The site on this VOC family protein from Sulfuricurvum sp. posed a mixed chemical problem: methionines and aromatic rings lay beside charged side chains and exposed backbone, so a binder had to cover greasy surface while accommodating polar neighbours.

Target sequence: MQNLIVNLAVRDIGESIAYYRDILGFTPIMAVSEDKSSFSPELEEGKRYLFAMVQSGGVEIMLQQDESLREDVGDFFTDIGASVTFYIRVDDVDGWYETIAPKVEIIKPIETTWYGMREFYIRDINGYVLAFATQVI

Starting minibinder, 65 residues: NEYRFSAPGRIFWEVLQIQMEEIKSLDDPEEIREGVEELVDFLERFGERFGFDVEELKKEIEKLQ

Modelled complex:
Amino acid sequence: MQNLIVNLAVRDIGESIAYYRDILGFTPIMAVSEDKSSFSPELEEGKRYLFAMVQSGGVEIMLQQDESLREDVGDFFTDIGASVTFYIRVDDVDGWYETIAPKVEIIKPIETTWYGMREFYIRDINGYVLAFATQVI
Amino acid sequence: NEYRFSAPGRIFWEVLQIQMEEIKSLDDPEEIREGVEELVDFLERFGERFGFDVEELKKEIEKLQ
Repeated sequence: MQNLIVNLAVRDIGESIAYYRDILGFTPIMAVSEDKSSFSPELEEGKRYLFAMVQSGGVEIMLQQDESLREDVGDFFTDIGASVTFYIRVDDVDGWYETIAPKVEIIKPIETTWYGMREFYIRDINGYVLAFATQVI
Repeated sequence: NEYRFSAPGRIFWEVLQIQMEEIKSLDDPEEIREGVEELVDFLERFGERFGFDVEELKKEIEKLQ
């Protein structure tokens, strides 16, 4: 095994890019239009997309429109979202919490855990659960 | 060549094919060069992530100049 890159099924690529960019501070690095005529990270008004990649530091996330992913891999999921959490290590989780907490659905408020992590959990626009954490011990 | 390793790999491959056909339709040498440069940059940034032979495909794209 060499690396892991997650590919998240989403309902709307443009809305998901805007959420990850504007709320979670990710940088879009690629967006593929539905007709595949464009691969620019900059979204064009009125254009529909089927795939994107977003990045923040060493974290890369792929996003694929749910219908496109079903076409490619099959009908392996009923609903978008998962019984999984994405645990993201960050440099300053307290500052990050202060920045994004007013803008997102909080699953679990920030706390310091018995295992030495300061962390909080959110639900994204598609129902995926993300944790942000800094090691404090 | 057909590189169909994954869902994102298929999308990446189809983008390459569509963009190469679009470049072949151009008449202006500067537009061709700009199109080749953009597509080579795209390939160099993302191609290995999707399991493509970047150097082989780069050579194919650069023949369009």

All structures and outcomes below were computed predictions, and none was checked by experiment. At the start, binder helix 1 lay across target V32, F51 and M62, between the K36 to F39 loop and D72 in a target helix. Binder helix 2 met target I29, M30, F39, M53 and E60. Each mutant was made from, and compared with, the current lead, initially the starting design.

If Q19->M and F46->L were made together, the prediction ran, binding would probably be severely compromised. Q19 in helix 1 had hydrogen-bonded to the backbone of target S37, and F46 in helix 2 had covered target I29, M30 and M53. The mutant could not be placed reliably on the target, so its contacts offered no explanation.

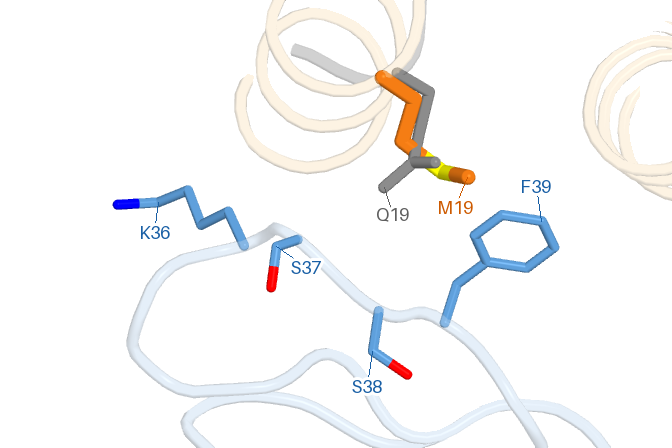
Q19->M near target K36, S37, S38 and F39, with the old side chain gray, the new one orange and target residues blue. These views use one predicted model apiece and draw its polar contacts as dashes; the text follows the consensus of the predictions, so the two can differ.

The complex with the F42->H and R45->F mutant was predicted to hold less tightly than that with the current lead. On helix 2, F45 settled against target I29, which arginine had only grazed, while H42 kept target F39 but lost M30. A more polar ring may have suited that greasy patch poorly, although neither mutation was tried alone.

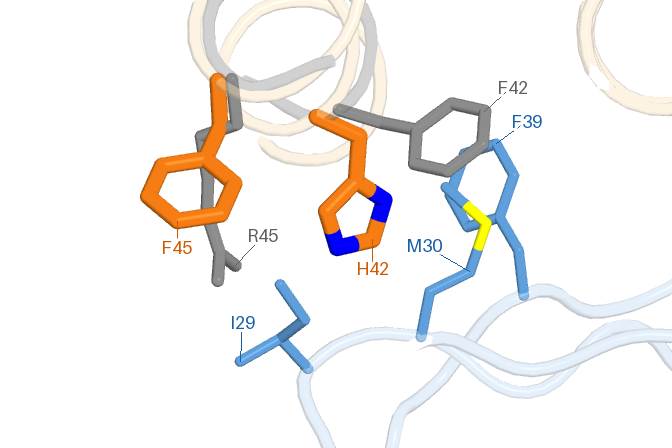
F42->H and R45->F beside target I29, M30 and F39.

The computed expectation for E14->D with Q19->N was stronger binding. Each helix 1 side chain became one methylene shorter and kept its chemistry: D14 still formed a salt bridge with target K36, and N19 still bonded to the S37 backbone and touched F39. Binder I18 also gained contact with target S37, so the shorter pair perhaps let the helix sit more snugly against the loop. This mutant became the current lead.

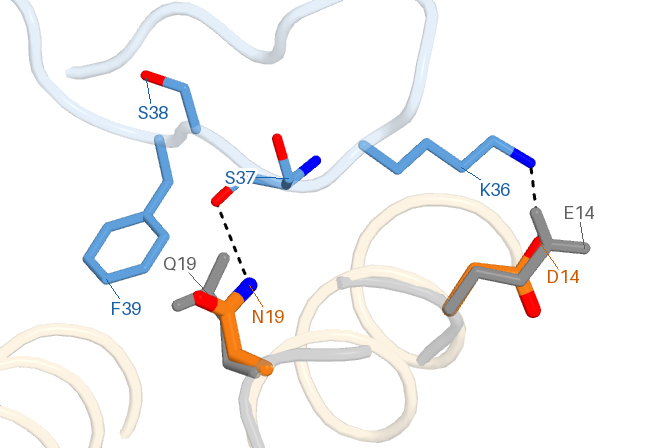
Q19->N and E14->D with target K36, S37, S38 and F39.

The mutant carrying A7->S and F46->H behaved in the modelling as an improved binder. Where A7 had merely rested against target D72, serine hydrogen-bonded to Q64 and D72. H46 preserved the ring's contact with target I29 and M30 and added a hydrogen bond to the I29 backbone. Either mutation could have helped by satisfying polar groups without sacrificing packing. Both were carried forward into the current lead.

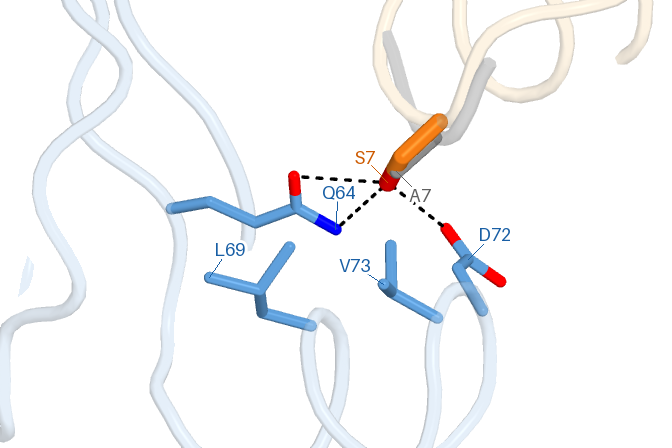
A7->S among target Q64, L69, D72 and V73.

Were P8->D and I18->L introduced, predicted binding would fall sharply. D8 occupied proline's place against target F51 and M62, probably an expensive setting for a carboxylate that prefers water. Farther along helix 1, L18 kept target S37 but lost K36, and binder N19 lost its bond to the S37 backbone.

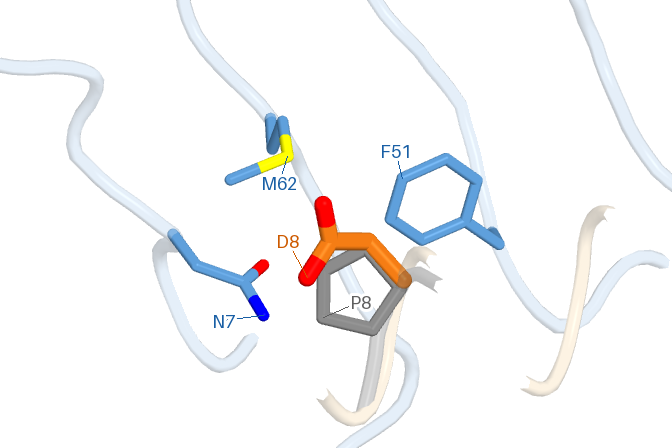
P8->D beside target N7, F51 and M62.

With R10->L and D14->E, the modelled complex was less tightly bound than that of the current lead. Leucine hardly reached target D72, with which R10 had formed a salt bridge, while E14 kept the bridge to target K36. The lost ion pair was a plausible cause, though the return to the longer acid could also have contributed.

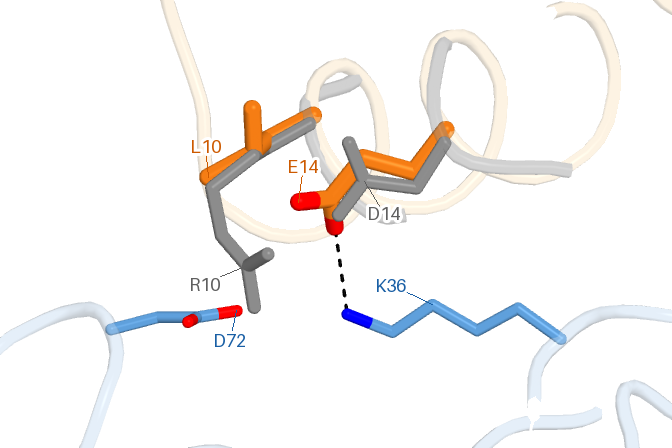
D14->E and R10->L with target K36 and D72.

The forecast for P8->W with F50->W was much weaker binding. W8 added target M30 to proline's contacts with F51 and M62, while position 50 in helix 2 shifted from target M30 to M62. Binder H46 lost its backbone hydrogen bond and I11 lost target Q64, suggesting that two bulky indoles on one patch displaced their neighbours.

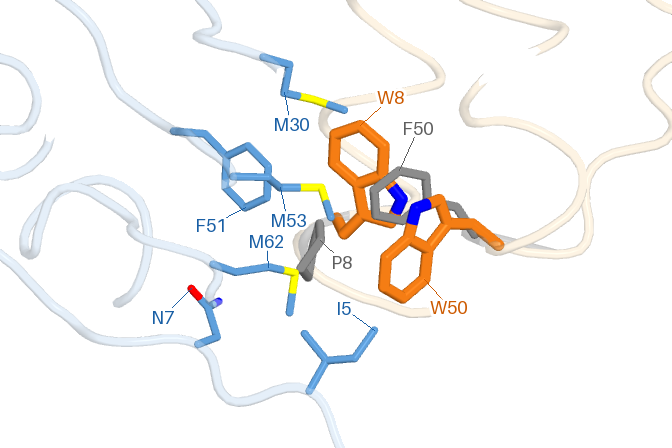
P8->W and F50->W near target M30, F51, M53 and M62.

The D14->W and R49->W mutant behaved computationally as a badly compromised binder. W14 lay against target K36 but could not pair with its charge. W49 in helix 2 touched target N3 and I5, giving up arginine's contact with M53 and salt bridge to E60. Added aromatic surface apparently did not replace what was removed.

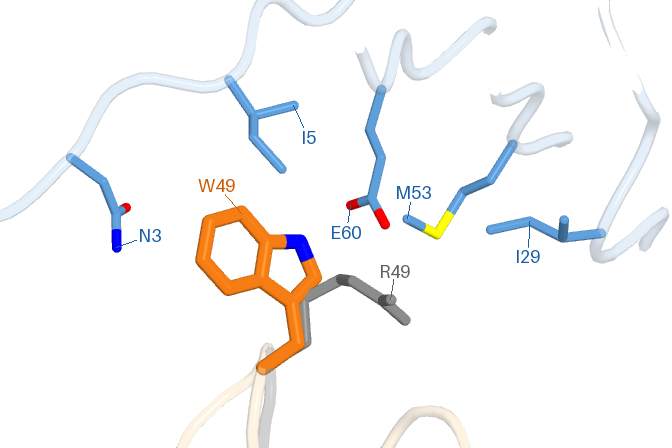
R49->W with target N3, I5, I29, M53 and E60.

If R10->K and I18->T were made, binding was expected to stay about the same. Lysine kept the salt bridge to target D72, along with the closeness to the like charge of K36. Threonine touched target K36 and S37 as isoleucine had. The contacts were preserved, and the current lead was retained.

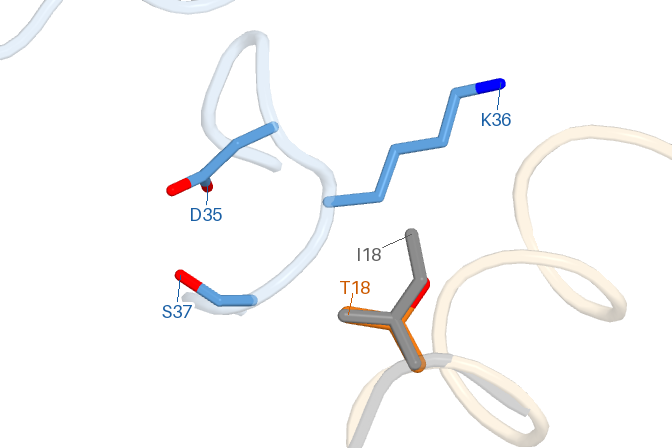
I18->T beside target D35, K36 and S37.

The complex containing D14->T and V15->I was computed to bind far less tightly. T14 still touched target K36, but without a salt bridge. I15 met target V32, K36 and F39 just as valine had, while binder I11 lost target Q64. The missing charge was a likely cause, with crowding by the larger I15 also possible.

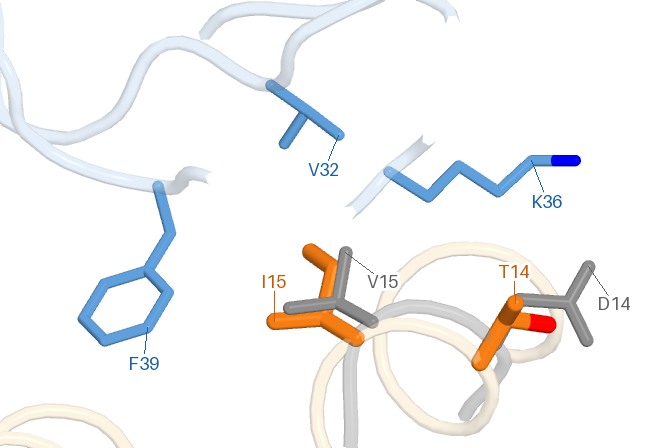
V15->I and D14->T with target V32, K36 and F39.

The prediction for E22->Y with R49->S was essentially unchanged binding. E22 in helix 1 had only brushed target S37, and neither new side chain made lasting contact. Serine gave up arginine's packing against target I5 and M53 and its bridge to E60, which suggested that these contributed little overall. Neither mutation was kept.

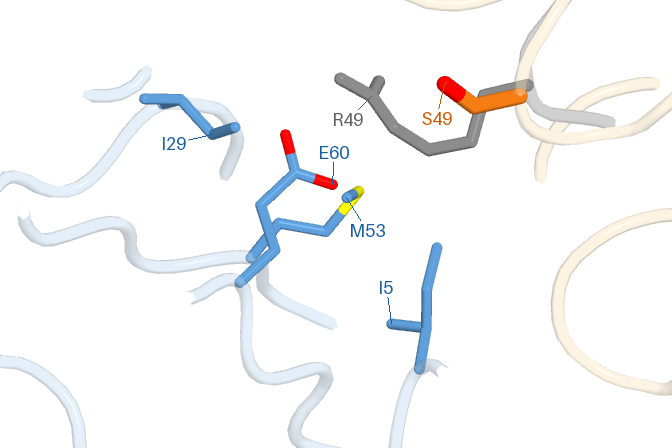
R49->S near target I5, I29, M53 and E60.

The mutant with S7->M and R49->N was modelled as a much poorer binder. M7 lay against target M30 and F51 instead of bonding to Q64 and D72, and in the shifted pose binder H46 lost target I29. N49 made no lasting contact, but a similar loss had been tolerated with serine, so position 7 was the likelier cause.

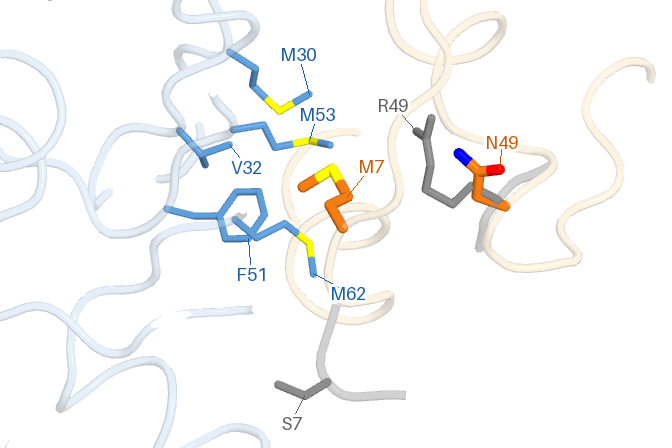
S7->M and R49->N near target M30, V32, F51, M53 and M62, with the old binder overlaid on the new pose.

Were R10->H and F12->M made, modelled binding would probably suffer. H10 hydrogen-bonded to target D72 in place of arginine's salt bridge. M12 in helix 1 nestled against target M30 and F51, where phenylalanine had only skimmed M30. That extra packing seemingly failed to offset trading a cation for a mostly neutral ring.

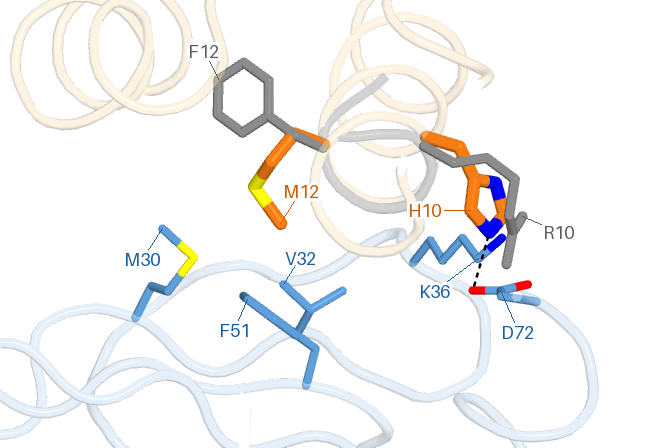
R10->H and F12->M with target M30, V32, K36, F51 and D72.

The complex bearing F42->L and F50->M was predicted to be looser than that of the current lead. L42 kept only target F39, and M50 moved to target F51 and M53. Both positions thus left target M30, and although binder F12 gained contact there, the helix 2 rings may have covered that methionine better.

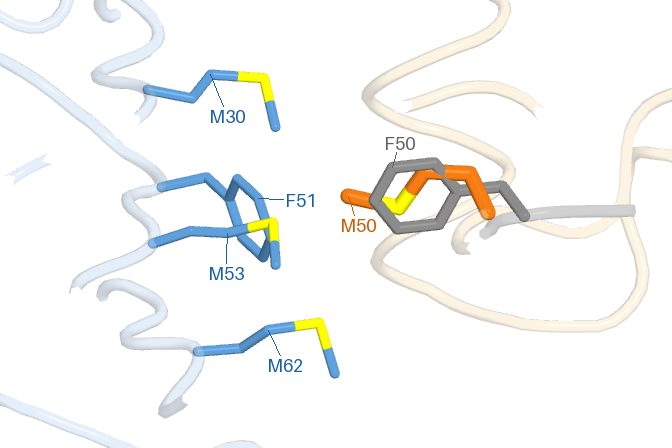
F50->M among target M30, F51, M53 and M62.

V15->T with F50->A was expected to weaken binding greatly. Threonine, similar to valine in shape but polar, kept target F39 and lost V32 and K36. Alanine made no steady contact where F50 had reached target M30, and binder H46 lost its backbone bond. Hydrophobic packing appeared to have eroded on both helices.

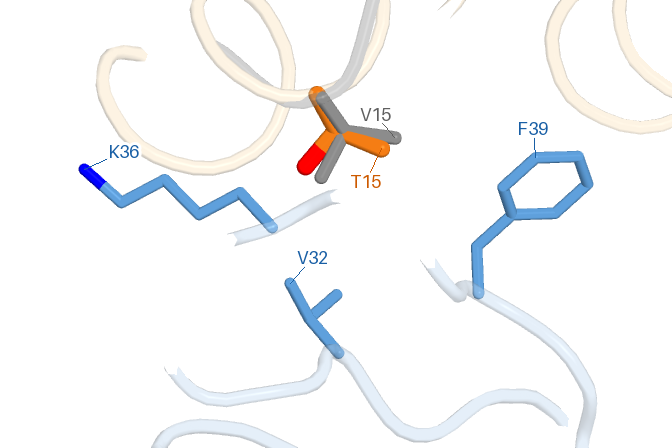
V15->T beside target V32, K36 and F39.

The D14->Q and F42->D mutant behaved in the calculation as a severely weakened binder. Q14 offered target K36 a hydrogen bond instead of an ion pair. D42 lost target M30 and set a charge against the F39 ring, from which binder N19 and E38 also withdrew. Either mutation could have been costly.

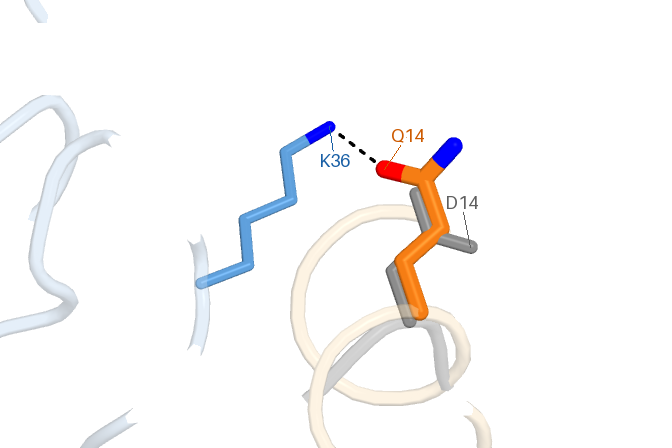
D14->Q with target K36.

If E38->M and F50->W were made, predicted binding would decline. M38 in helix 2 scarcely reached target F39, against which glutamate had rested. W50 kept target M30 and added M53, but binder H46 lost its bond to the I29 backbone. The earlier W50 mutant had lost it too, hinting that the indole was too large here.

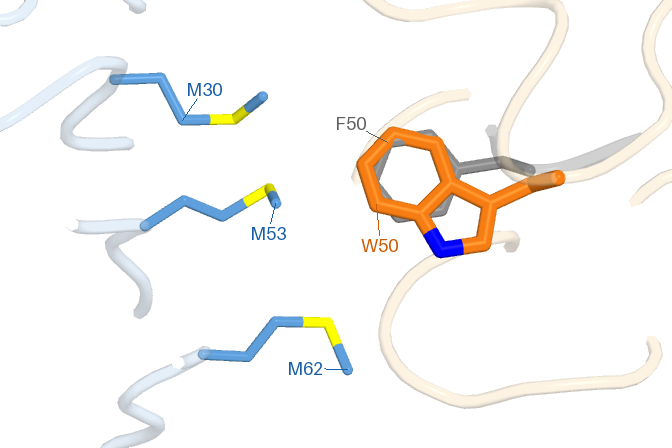
F50->W near target M30, M53 and M62.

With F12->Q and E38->F, the computed complex held far less tightly. Q12 pressed a polar amide against target M30, which F12 had only grazed, and F38 took over glutamate's contact with target F39. Binder I18 lost target S37 and N19 lost target F39, so the grip on the loop may have been disturbed, though the contacts did not show by which mutation.

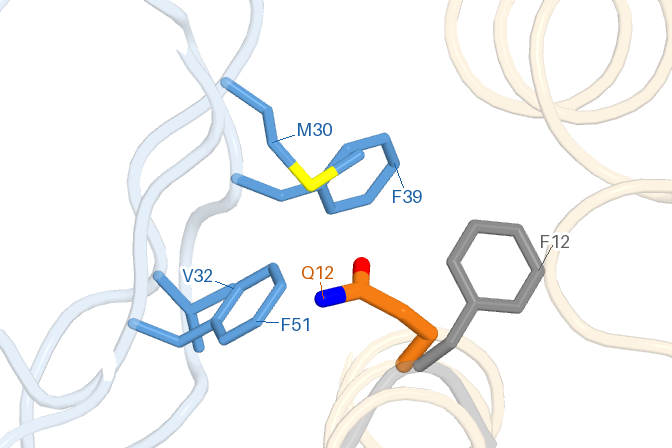
F12->Q with target M30, V32, F39 and F51.

The best design overall carried A7->S, E14->D, Q19->N and F46->H. It was predicted to bind far better than the start, with a confidently modelled interface.

Final sequence: NEYRFSSPGRIFWDVLQINMEEIKSLDDPEEIREGVEELVDFLERHGERFGFDVEELKKEIEKLQ

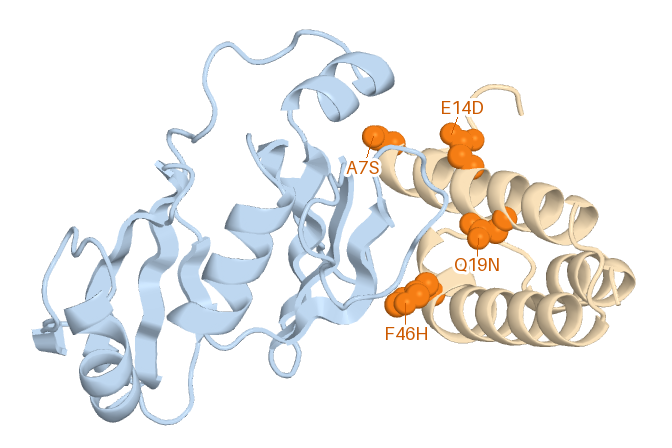
The whole final complex, with the target pale blue, the binder pale orange and the side chains that differ from the start as orange spheres.

The predictions favored a hydrophobic core edged with well-matched polar groups, though paired mutations left each position's share an inference. On helix 1, compact nonpolar P8 and V15, together with the unvaried I11, covered target V32, F51 and M62. On helix 2, phenylalanines at 42 and 50 covered target M30, with F42 also reaching F39. Around this core, the favored binder residues were a small hydroxyl at 7 for target Q64 and D72, arginine or lysine at 10 for D72, a short acid at 14 for K36, a short amide at 19 for the S37 backbone, and a hydrogen-bonding ring at 46 for the I29 backbone.

Binder positions 18, 22 and 49 tolerated threonine, tyrosine and serine, respectively. The predictions disfavored mutants that removed the charge at 10 or 14, put polar or charged groups at 8, 12, 15 or 42, added bulk at 7 or 8, swapped E38 for a hydrophobic residue, or replaced F50 with something larger or smaller.